The starting design was an antibody Fv modelled against small ribosomal subunit protein uS8 from Brucella canis.

Target sequence: MSVSDPLGDMLTRIRNAVGRKKTKVSTPASKLRARVLDVLQAEGYIRGYTQSEFENGKAEIEIELKYYEGVPVIREITRVSKPGRRVYVSVKSIPQVANGLGISILSTPKGVMADHEAREQNVGGELLCRIF

Starting design: VH: QVQLQQSGPRLVRPSQTLSLTCAISGDSISNGEYTWSWIRQSPSRGLEWLGRTKIYRSQINDYAVSVKSRITVNPDTSRNQFTLQLNSVTPEDTALYYCARAPFIPPYYGFSFEYWGQGTLVTVSS VL: QSALTQPASVSGSPGQSITISCTGTSSDVGFGYAVSWYQQHPDKAPKVLLYEVHKSPSGVSSRFSGSKSGNTASLTISGLQAEDQADYHCSSFASNRGVVFGGGTKLTVL

Here is the predicted structure of the unmutated complex.
Amino acid sequence: MSVSDPLGDMLTRIRNAVGRKKTKVSTPASKLRARVLDVLQAEGYIRGYTQSEFENGKAEIEIELKYYEGVPVIREITRVSKPGRRVYVSVKSIPQVANGLGISILSTPKGVMADHEAREQNVGGELLCRIF
Amino acid sequence: QVQLQQSGPRLVRPSQTLSLTCAISGDSISNGEYTWSWIRQSPSRGLEWLGRTKIYRSQINDYAVSVKSRITVNPDTSRNQFTLQLNSVTPEDTALYYCARAPFIPPYYGFSFEYWGQGTLVTVSS
Amino acid sequence: QSALTQPASVSGSPGQSITISCTGTSSDVGFGYAVSWYQQHPDKAPKVLLYEVHKSPSGVSSRFSGSKSGNTASLTISGLQAEDQADYHCSSFASNRGVVFGGGTKLTVL
């Protein structure tokens, strides 16, 4: 169960938090979540994140959300590939987001990266999410 | 009030490394809301953005294609400054060099250099 | 060679309005809202006049206004004054994650 699209859960938490104008939001830690957050930070969509471990052994990520002139920097964030329906693209079929104003994030053999980086490295992969 | 103060040598020989420093007051190099850039100006090319660094927890750099094989921009959190290193210089690298701060936001918002250093004229000559 | 095209020079008399163009491509000026304008007096660092095409920082005169249509951005200076004699630069964020500048425009106040 699955409830367990862990990446999708994180993206939903981010979406809900920016809608409520929160400065931060928490999610369970995982490598994939952290790698997606690294891309979001590198592209200027979040301020960053910290990972901490609690006494019960659980590890959590706290995400610092970003606003510019009072408006959330993330306008839309959408899960694309899901556990029940994976989406893979070749480098030539990587879609544009918002006519090039947004990004997609891919899982590729060379790592998790934004669409422009995947094109530069000439790799395709699993289309994880898109942001605008 | 944010101020950017530049320092570094004004004469560099061909094939050596050009190195400049930009010291920040009134803000922190670790402020995740901003990026920190080097820009140069010459009569033949006008203003030319060279690259930037941004830091929140880790350093992230973007460099102009024209120089990315030779450039490094390094933040120094302990001294609240950042440096430019440009390797293997030629006389074509002679220019007035500036450091500057800009908001770190996605491209479709504005991207403006709000604060500039005073400029450092670097001559590359034998 | 700059990625953005500006006229090399423009001139006007005090009190007139002048317009400086900045033409790029759909990959930069046409890419979004990331066009800025800078004023540079001799021996001084550039100073931002406008950002996000038409927005003014605090302390910048409303005589400076901006617009964009397609791949061309424009800076208009109304009520021209002697102090406006300077170089003017446009910039844009580009889809390759770089920043591009125009070649600059020298404004002469007659």

Every structure and effect reported here came from computational prediction, not measurement. Residues are numbered sequentially along each chain, not by an antibody scheme.

In CDR-H3, heavy-chain F104 lay against target A42, E43 and G44, while heavy-chain I105, P106, Y108 and Y109 covered target Y45, Y68, V73, R75, L101 and F132. Heavy-chain R57 met target Y49, and light-chain F31 rested on target G100 and L101. Salt bridges reached target E43, R47, E69 and E120.

## Round 1

The form carrying heavy-chain P107K and light-chain Y33F was predicted to perform better than the starting design. Neither old residue had made steady contact. Both new ones rested on target L101, and the lysine hydrogen-bonded to the backbone of target G100. Fuller coverage of this loop probably helped, though neither swap was tested alone. The pair was carried forward as the working design.

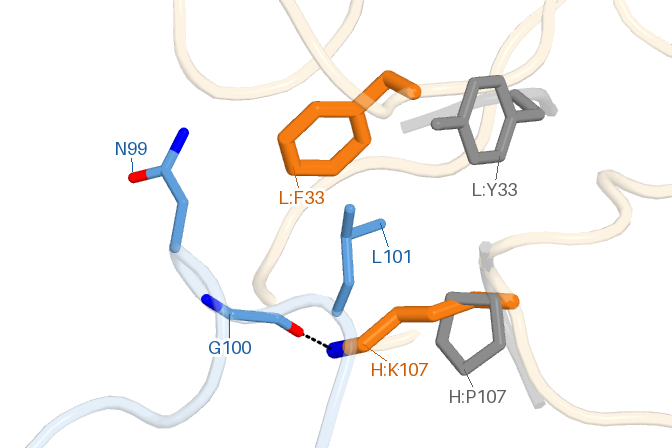
Light-chain Y33F and heavy-chain P107K near target N99, G100 and L101, with old side chains gray, new ones orange and target residues blue. Each close-up shows one of several predicted models, with close polar atoms joined by dashes; only those that persist from model to model count as bonds in the text.

## Round 2

Engineered into the working design, heavy-chain Y56T and Y109W preserved predicted binding. Threonine still touched target Q41. Tryptophan stayed on target Y68 but exchanged contacts with target P72 and V73 for one with V71, apparently an even trade. Neither swap was kept.

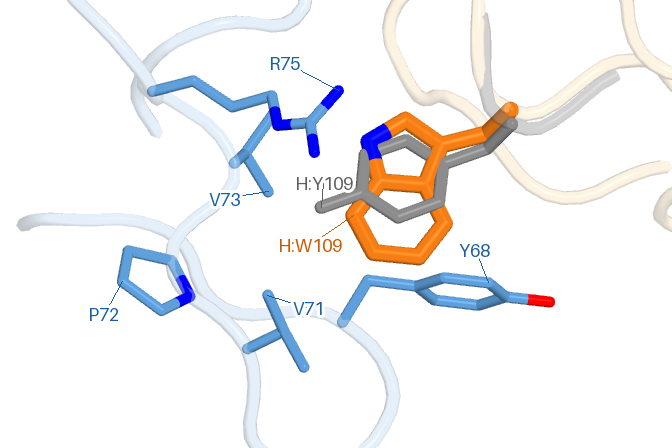
Heavy-chain Y109W beside target Y68, V71, P72 and V73.

## Round 3

Heavy-chain K54S and F104Y left modelled binding unaffected and were not adopted. The lysine had only grazed target Q41. Tyrosine kept the ring against target G44 and replaced packing on target A42 and E43 with hydrogen bonds to the Q41 and A42 backbone, suggesting that this site accepted a polar ring.

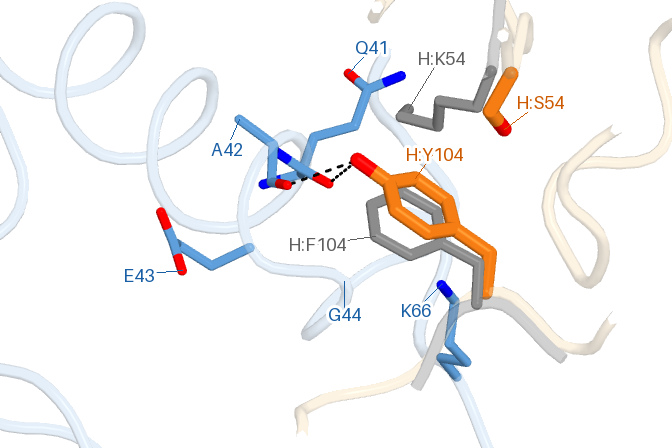
Heavy-chain F104Y and K54S with target Q41 to G44 and K66.

## Round 4

The verdict on heavy-chain Y108R and Y109L was greatly improved predicted binding, and both entered the working design. Arginine retained the tyrosine's hydrogen bond to the target V73 backbone and its packing on target R75 and F132, but left L101 and brought a like charge near R75. Leucine kept only target V73, giving up Y68 and P72. These contacts did not explain so large a gain.

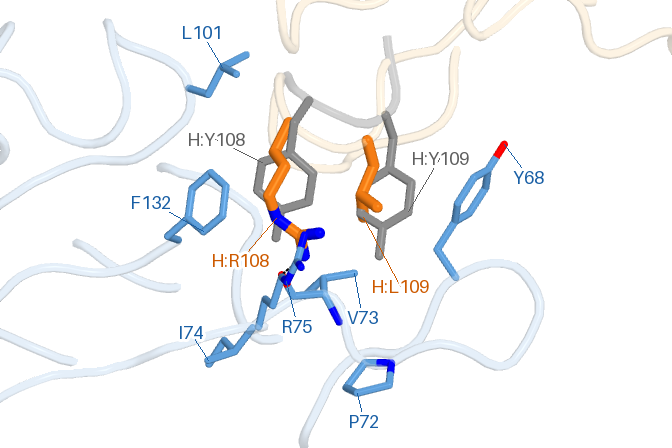
Heavy-chain Y108R and Y109L among target Y68, V73, R75 and F132.

## Round 5

With heavy-chain E33D and Y56L, the antibody was predicted to outperform the working design. Aspartate maintained the salt bridge to target R47. Leucine settled on target Q41 and A42, whereas the tyrosine had most recently contacted target R47 and E64. A compact nonpolar group may have suited that helix surface, but the two effects were not separated. Both swaps were retained.

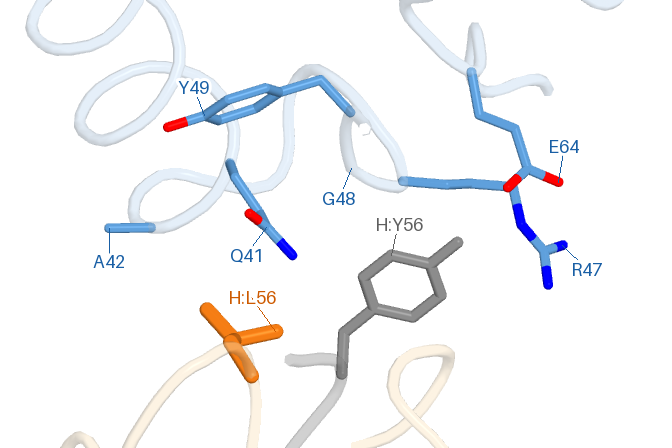
Heavy-chain Y56L near target Q41, A42, R47 and E64.

## Round 6

Introducing heavy-chain I105L and light-chain F31G loosened predicted binding, so the working design stood. Leucine lay on target Y68 just as isoleucine had. Glycine, however, could not replace the ring that had covered target A98, N99 and L101, making that lost surface the likelier cause.

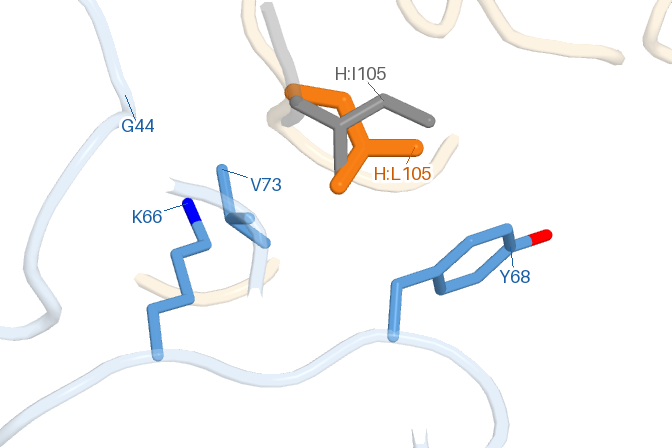
Heavy-chain I105L beside target G44, K66, Y68 and V73.

## Round 7

Heavy-chain R57S with light-chain F31G gave far poorer computed binding and was discarded. Serine lost the arginine's salt bridge to target D38, along with its packing and hydrogen bond at target Y49. Glycine again uncovered the loop around target L101. The steeper fall than in round 6 suggested that the arginine's reach and charge mattered.

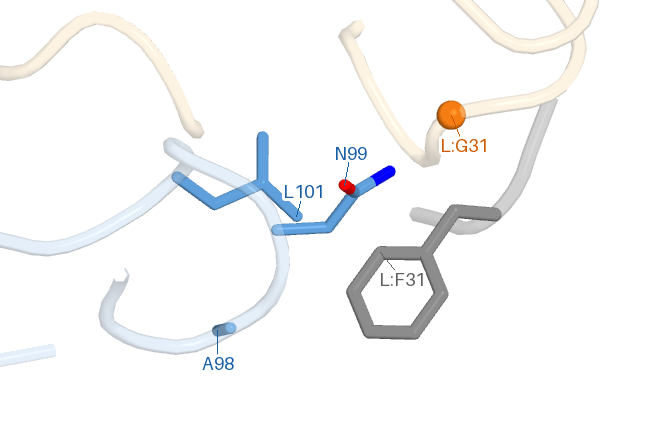
Light-chain F31G opposite target A98, N99 and L101.

## Round 8

For heavy-chain P106D and light-chain F31W, the verdict was sharply reduced predicted binding, and both were dropped. The antibody could not be placed reliably, so the new contacts were unknown. Proline had nestled against target G44, Y45 and V73, where burying a charge would plausibly be costly, though the bulky tryptophan may have contributed.

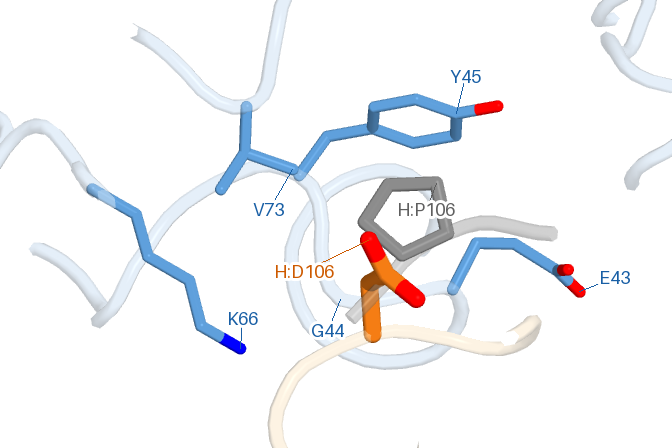
Heavy-chain P106D with target G44, Y45 and V73.

## Round 9

The heavy-chain K54L and K107H form was predicted to perform on a par with the working design and was not kept. By this stage both lysines only brushed the target. Leucine made no steady contact and histidine merely skimmed target L101, consistent with both positions being peripheral.

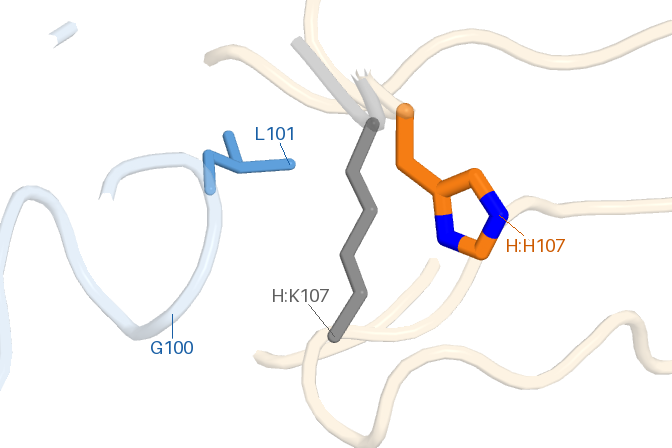
Heavy-chain K107H near target G100 and L101.

## Round 10

Built into the working design, heavy-chain F104N and light-chain F31G weakened modelled binding and were set aside. Asparagine preserved the main-chain hydrogen bond to target K66 but lost the ring's packing on target A42, E43 and G44. Because glycine also stripped contact from the target L101 loop, the loss could not be assigned to one swap.

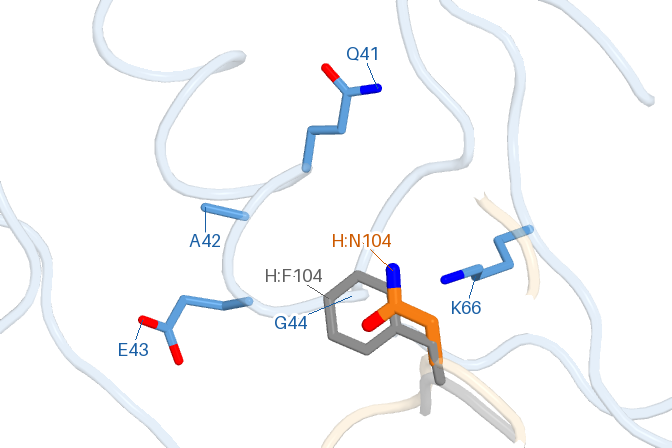
Heavy-chain F104N beside target A42, E43, G44 and K66.

## Round 11

The result for heavy-chain L56S and R108E was much poorer predicted binding, and neither was retained. Serine gave up most of the contact with target Q41 and A42. Glutamate touched target L101 and F132 but lost the hydrogen bonds to the target P72 and V73 backbone. Although opposite in charge to target R75, it formed no salt bridge and no longer lay against that residue.

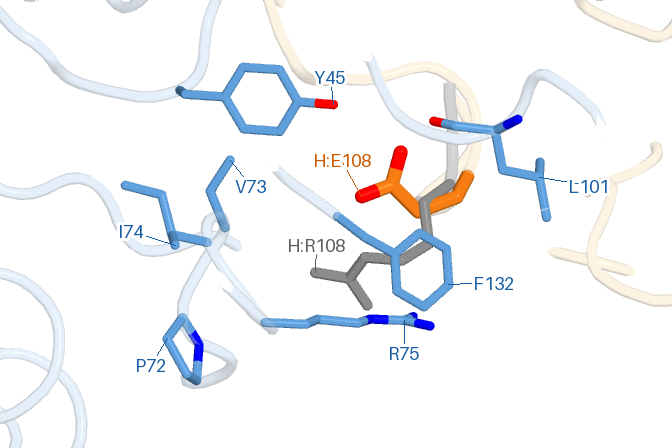
Heavy-chain R108E among target P72, V73, R75, L101 and F132.

## Round 12

The computed verdict on heavy-chain F104W and light-chain G32Y was reduced binding, leaving the working design unchanged. Tyrosine added contacts with target Q96, N99 and G100. Tryptophan hydrogen-bonded to the target A42 backbone but lost the packing from A42 to G44, perhaps because its double ring was too large to seat there.

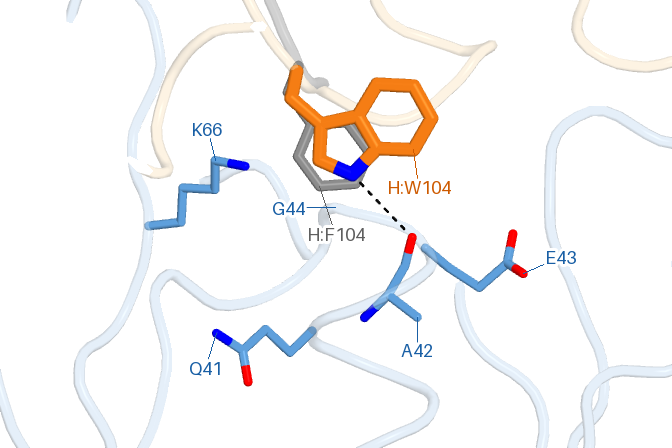
Heavy-chain F104W with target Q41 to G44 and K66.

## Round 13

The variant with heavy-chain F104N and K107V was predicted to perform worse than the working design and was dropped. Valine forfeited only faint contacts with target G100 and L101, while asparagine again vacated target A42 to G44. With light-chain F31 intact this time, the missing heavy-chain ring was the more probable cause.

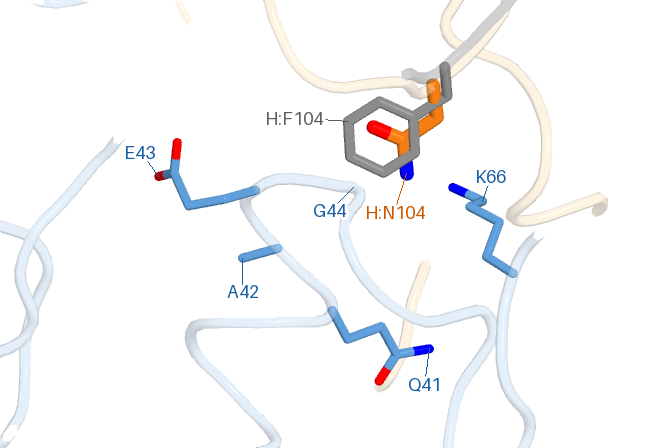
Heavy-chain F104N near target A42, E43 and G44.

## Round 14

Adding light-chain S95T and N96L preserved predicted binding. Threonine lost the serine's contact with target G100, while leucine reached target H116, which asparagine had not. These small changes in CDR-L3 either cancelled or mattered little, and they were not carried forward.

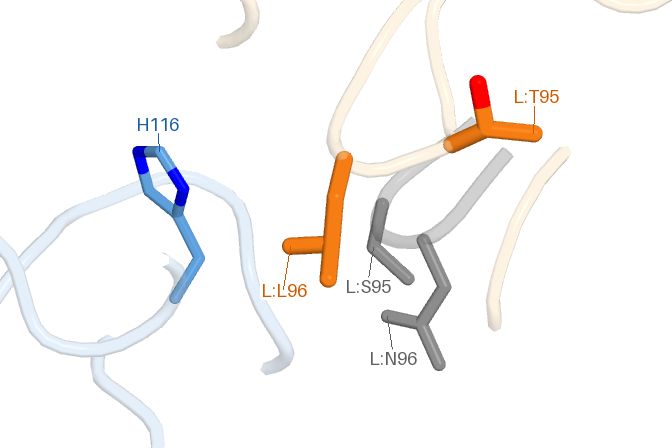
Light-chain S95T and N96L with target H116.

## Round 15

Heavy-chain P106N and light-chain Y51R produced far poorer modelled binding and were rejected. No dependable binding geometry emerged. The swaps removed the proline that had fitted against target G44, Y45 and V73 and the tyrosine that had hydrogen-bonded to target E69. Together with round 8, this suggested a need for proline's rigid, nonpolar ring, though neither round isolated it.

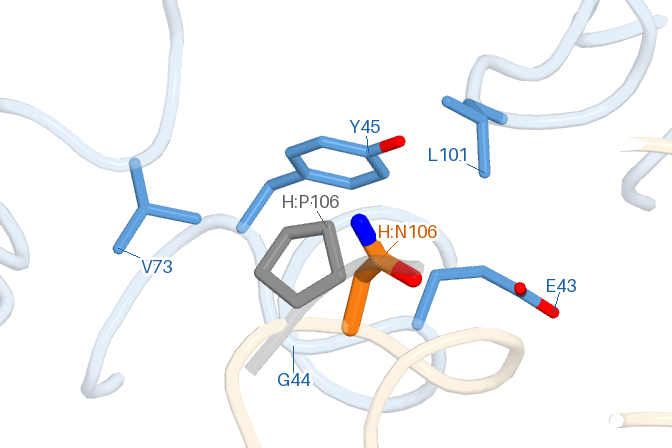
Heavy-chain P106N with target G44, Y45, V73 and L101.

## Round 16

The verdict on heavy-chain R108T and light-chain F33S was greatly reduced predicted binding, so neither was kept. Threonine touched target L101 but seemed too short to reach the arginine's partners, target P72, V73, R75 and F132. Serine surrendered most of the ring's contact with target N99 and L101, so two neighbouring patches thinned at once.

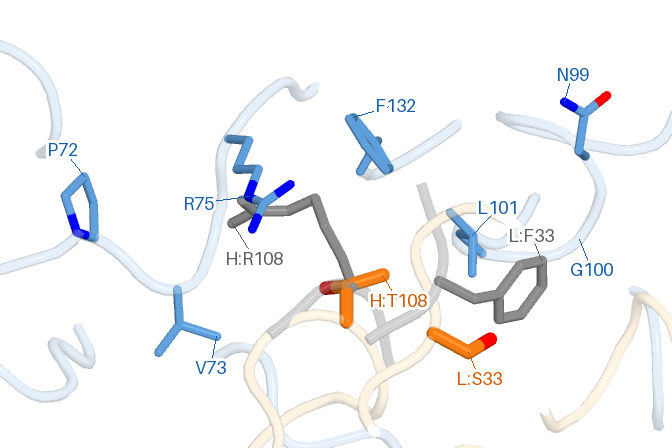
Heavy-chain R108T and light-chain F33S near target V73, R75, N99, L101 and F132.

## Round 17

In the prediction, the heavy-chain F104H and L109I form matched the working design, which stayed in place. Histidine still lay on target A42 and G44 and added hydrogen bonds to their backbone, supporting the idea that a single aromatic ring fitted here. Isoleucine held target V73 and also touched Y68.

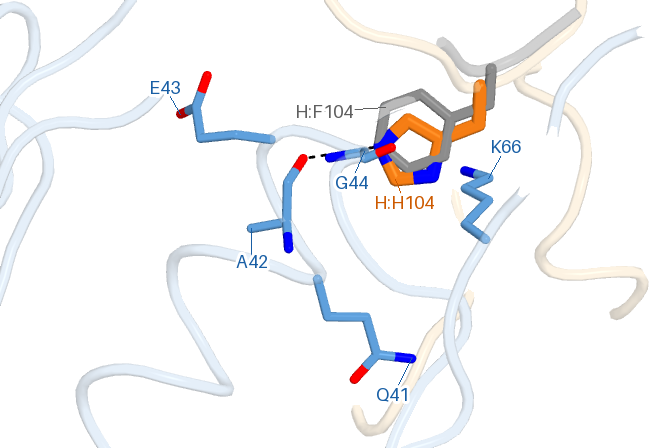
Heavy-chain F104H beside target A42, G44 and K66.

## Round 18

Placed in the working design, heavy-chain F104N and light-chain F33A loosened computed binding and were discarded. Asparagine again kept only the main-chain bond to target K66, and alanine left target N99 and scarcely reached L101. Either lost ring could have accounted for the decline.

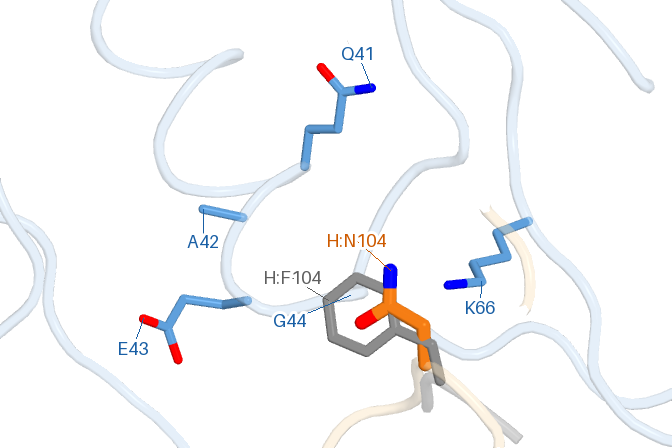
Heavy-chain F104N opposite target Q41 to G44 and K66.

## Round 19

Heavy-chain R108Y and light-chain F33Y, both returns to starting residues, left predicted binding unaffected and were not adopted. The heavy-chain tyrosine retained target V73, R75 and F132, while the light-chain tyrosine rested on target L101 and hydrogen-bonded to the N99 backbone. This hinted that heavy-chain Y109L and P107K had contributed to the earlier gains, although the two reversions might have offset each other.

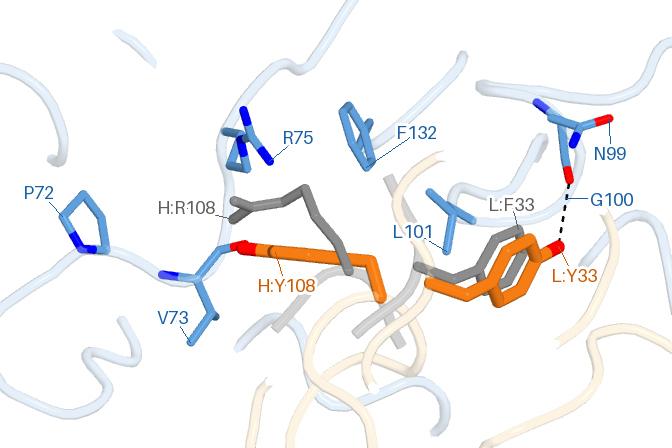
Heavy-chain R108Y and light-chain F33Y with target V73, R75, N99, L101 and F132.

## The resulting design

The best design was the one reached in round 5, which was predicted to bind far better than the start and had a confidently modelled interface. It carried heavy-chain E33D, Y56L, P107K, Y108R and Y109L, plus light-chain Y33F.

Final design: VH: QVQLQQSGPRLVRPSQTLSLTCAISGDSISNGDYTWSWIRQSPSRGLEWLGRTKILRSQINDYAVSVKSRITVNPDTSRNQFTLQLNSVTPEDTALYYCARAPFIPKRLGFSFEYWGQGTLVTVSS VL: QSALTQPASVSGSPGQSITISCTGTSSDVGFGFAVSWYQQHPDKAPKVLLYEVHKSPSGVSSRFSGSKSGNTASLTISGLQAEDQADYHCSSFASNRGVVFGGGTKLTVL

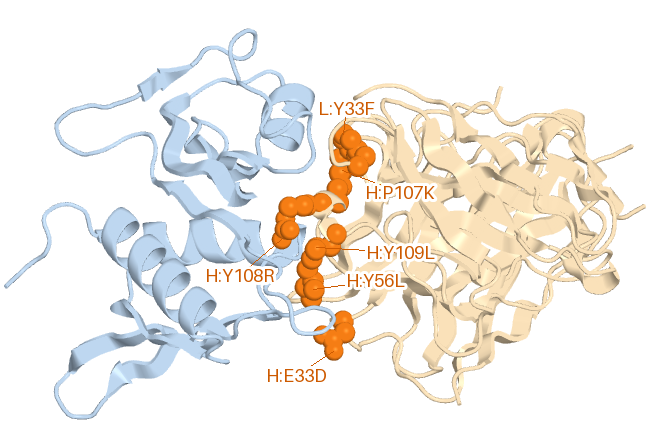
The final complex, with the target pale blue, the antibody pale orange and side chains that differ from the start as orange spheres.

Because swaps came in pairs, preferences at single positions remained inferences. The predictions favored an interface centred on heavy-chain CDR-H3: a single aromatic ring (F, Y or H) at 104 against target G44, proline at 106 against target Y45 and V73, a long or aromatic residue (R or Y) at 108 spanning target V73, R75 and F132, and an aliphatic one (L or I) at 109. Around this core they favored heavy-chain R57 at target D38 and Y49, heavy-chain L56 on target Q41 and A42, and an acid at heavy-chain 33 facing target R47. Light-chain F31 and a ring (F or Y) at light-chain 33 were preferred over the loop containing target N99 and L101.

The predictions disfavored designs with asparagine or tryptophan at heavy-chain 104, aspartate or asparagine at heavy-chain 106, or small residues at heavy-chain 57 and light-chain 31 and 33. They also disfavored threonine or glutamate at heavy-chain 108, where reach and packing appeared to count for more than complementing the charge of target R75.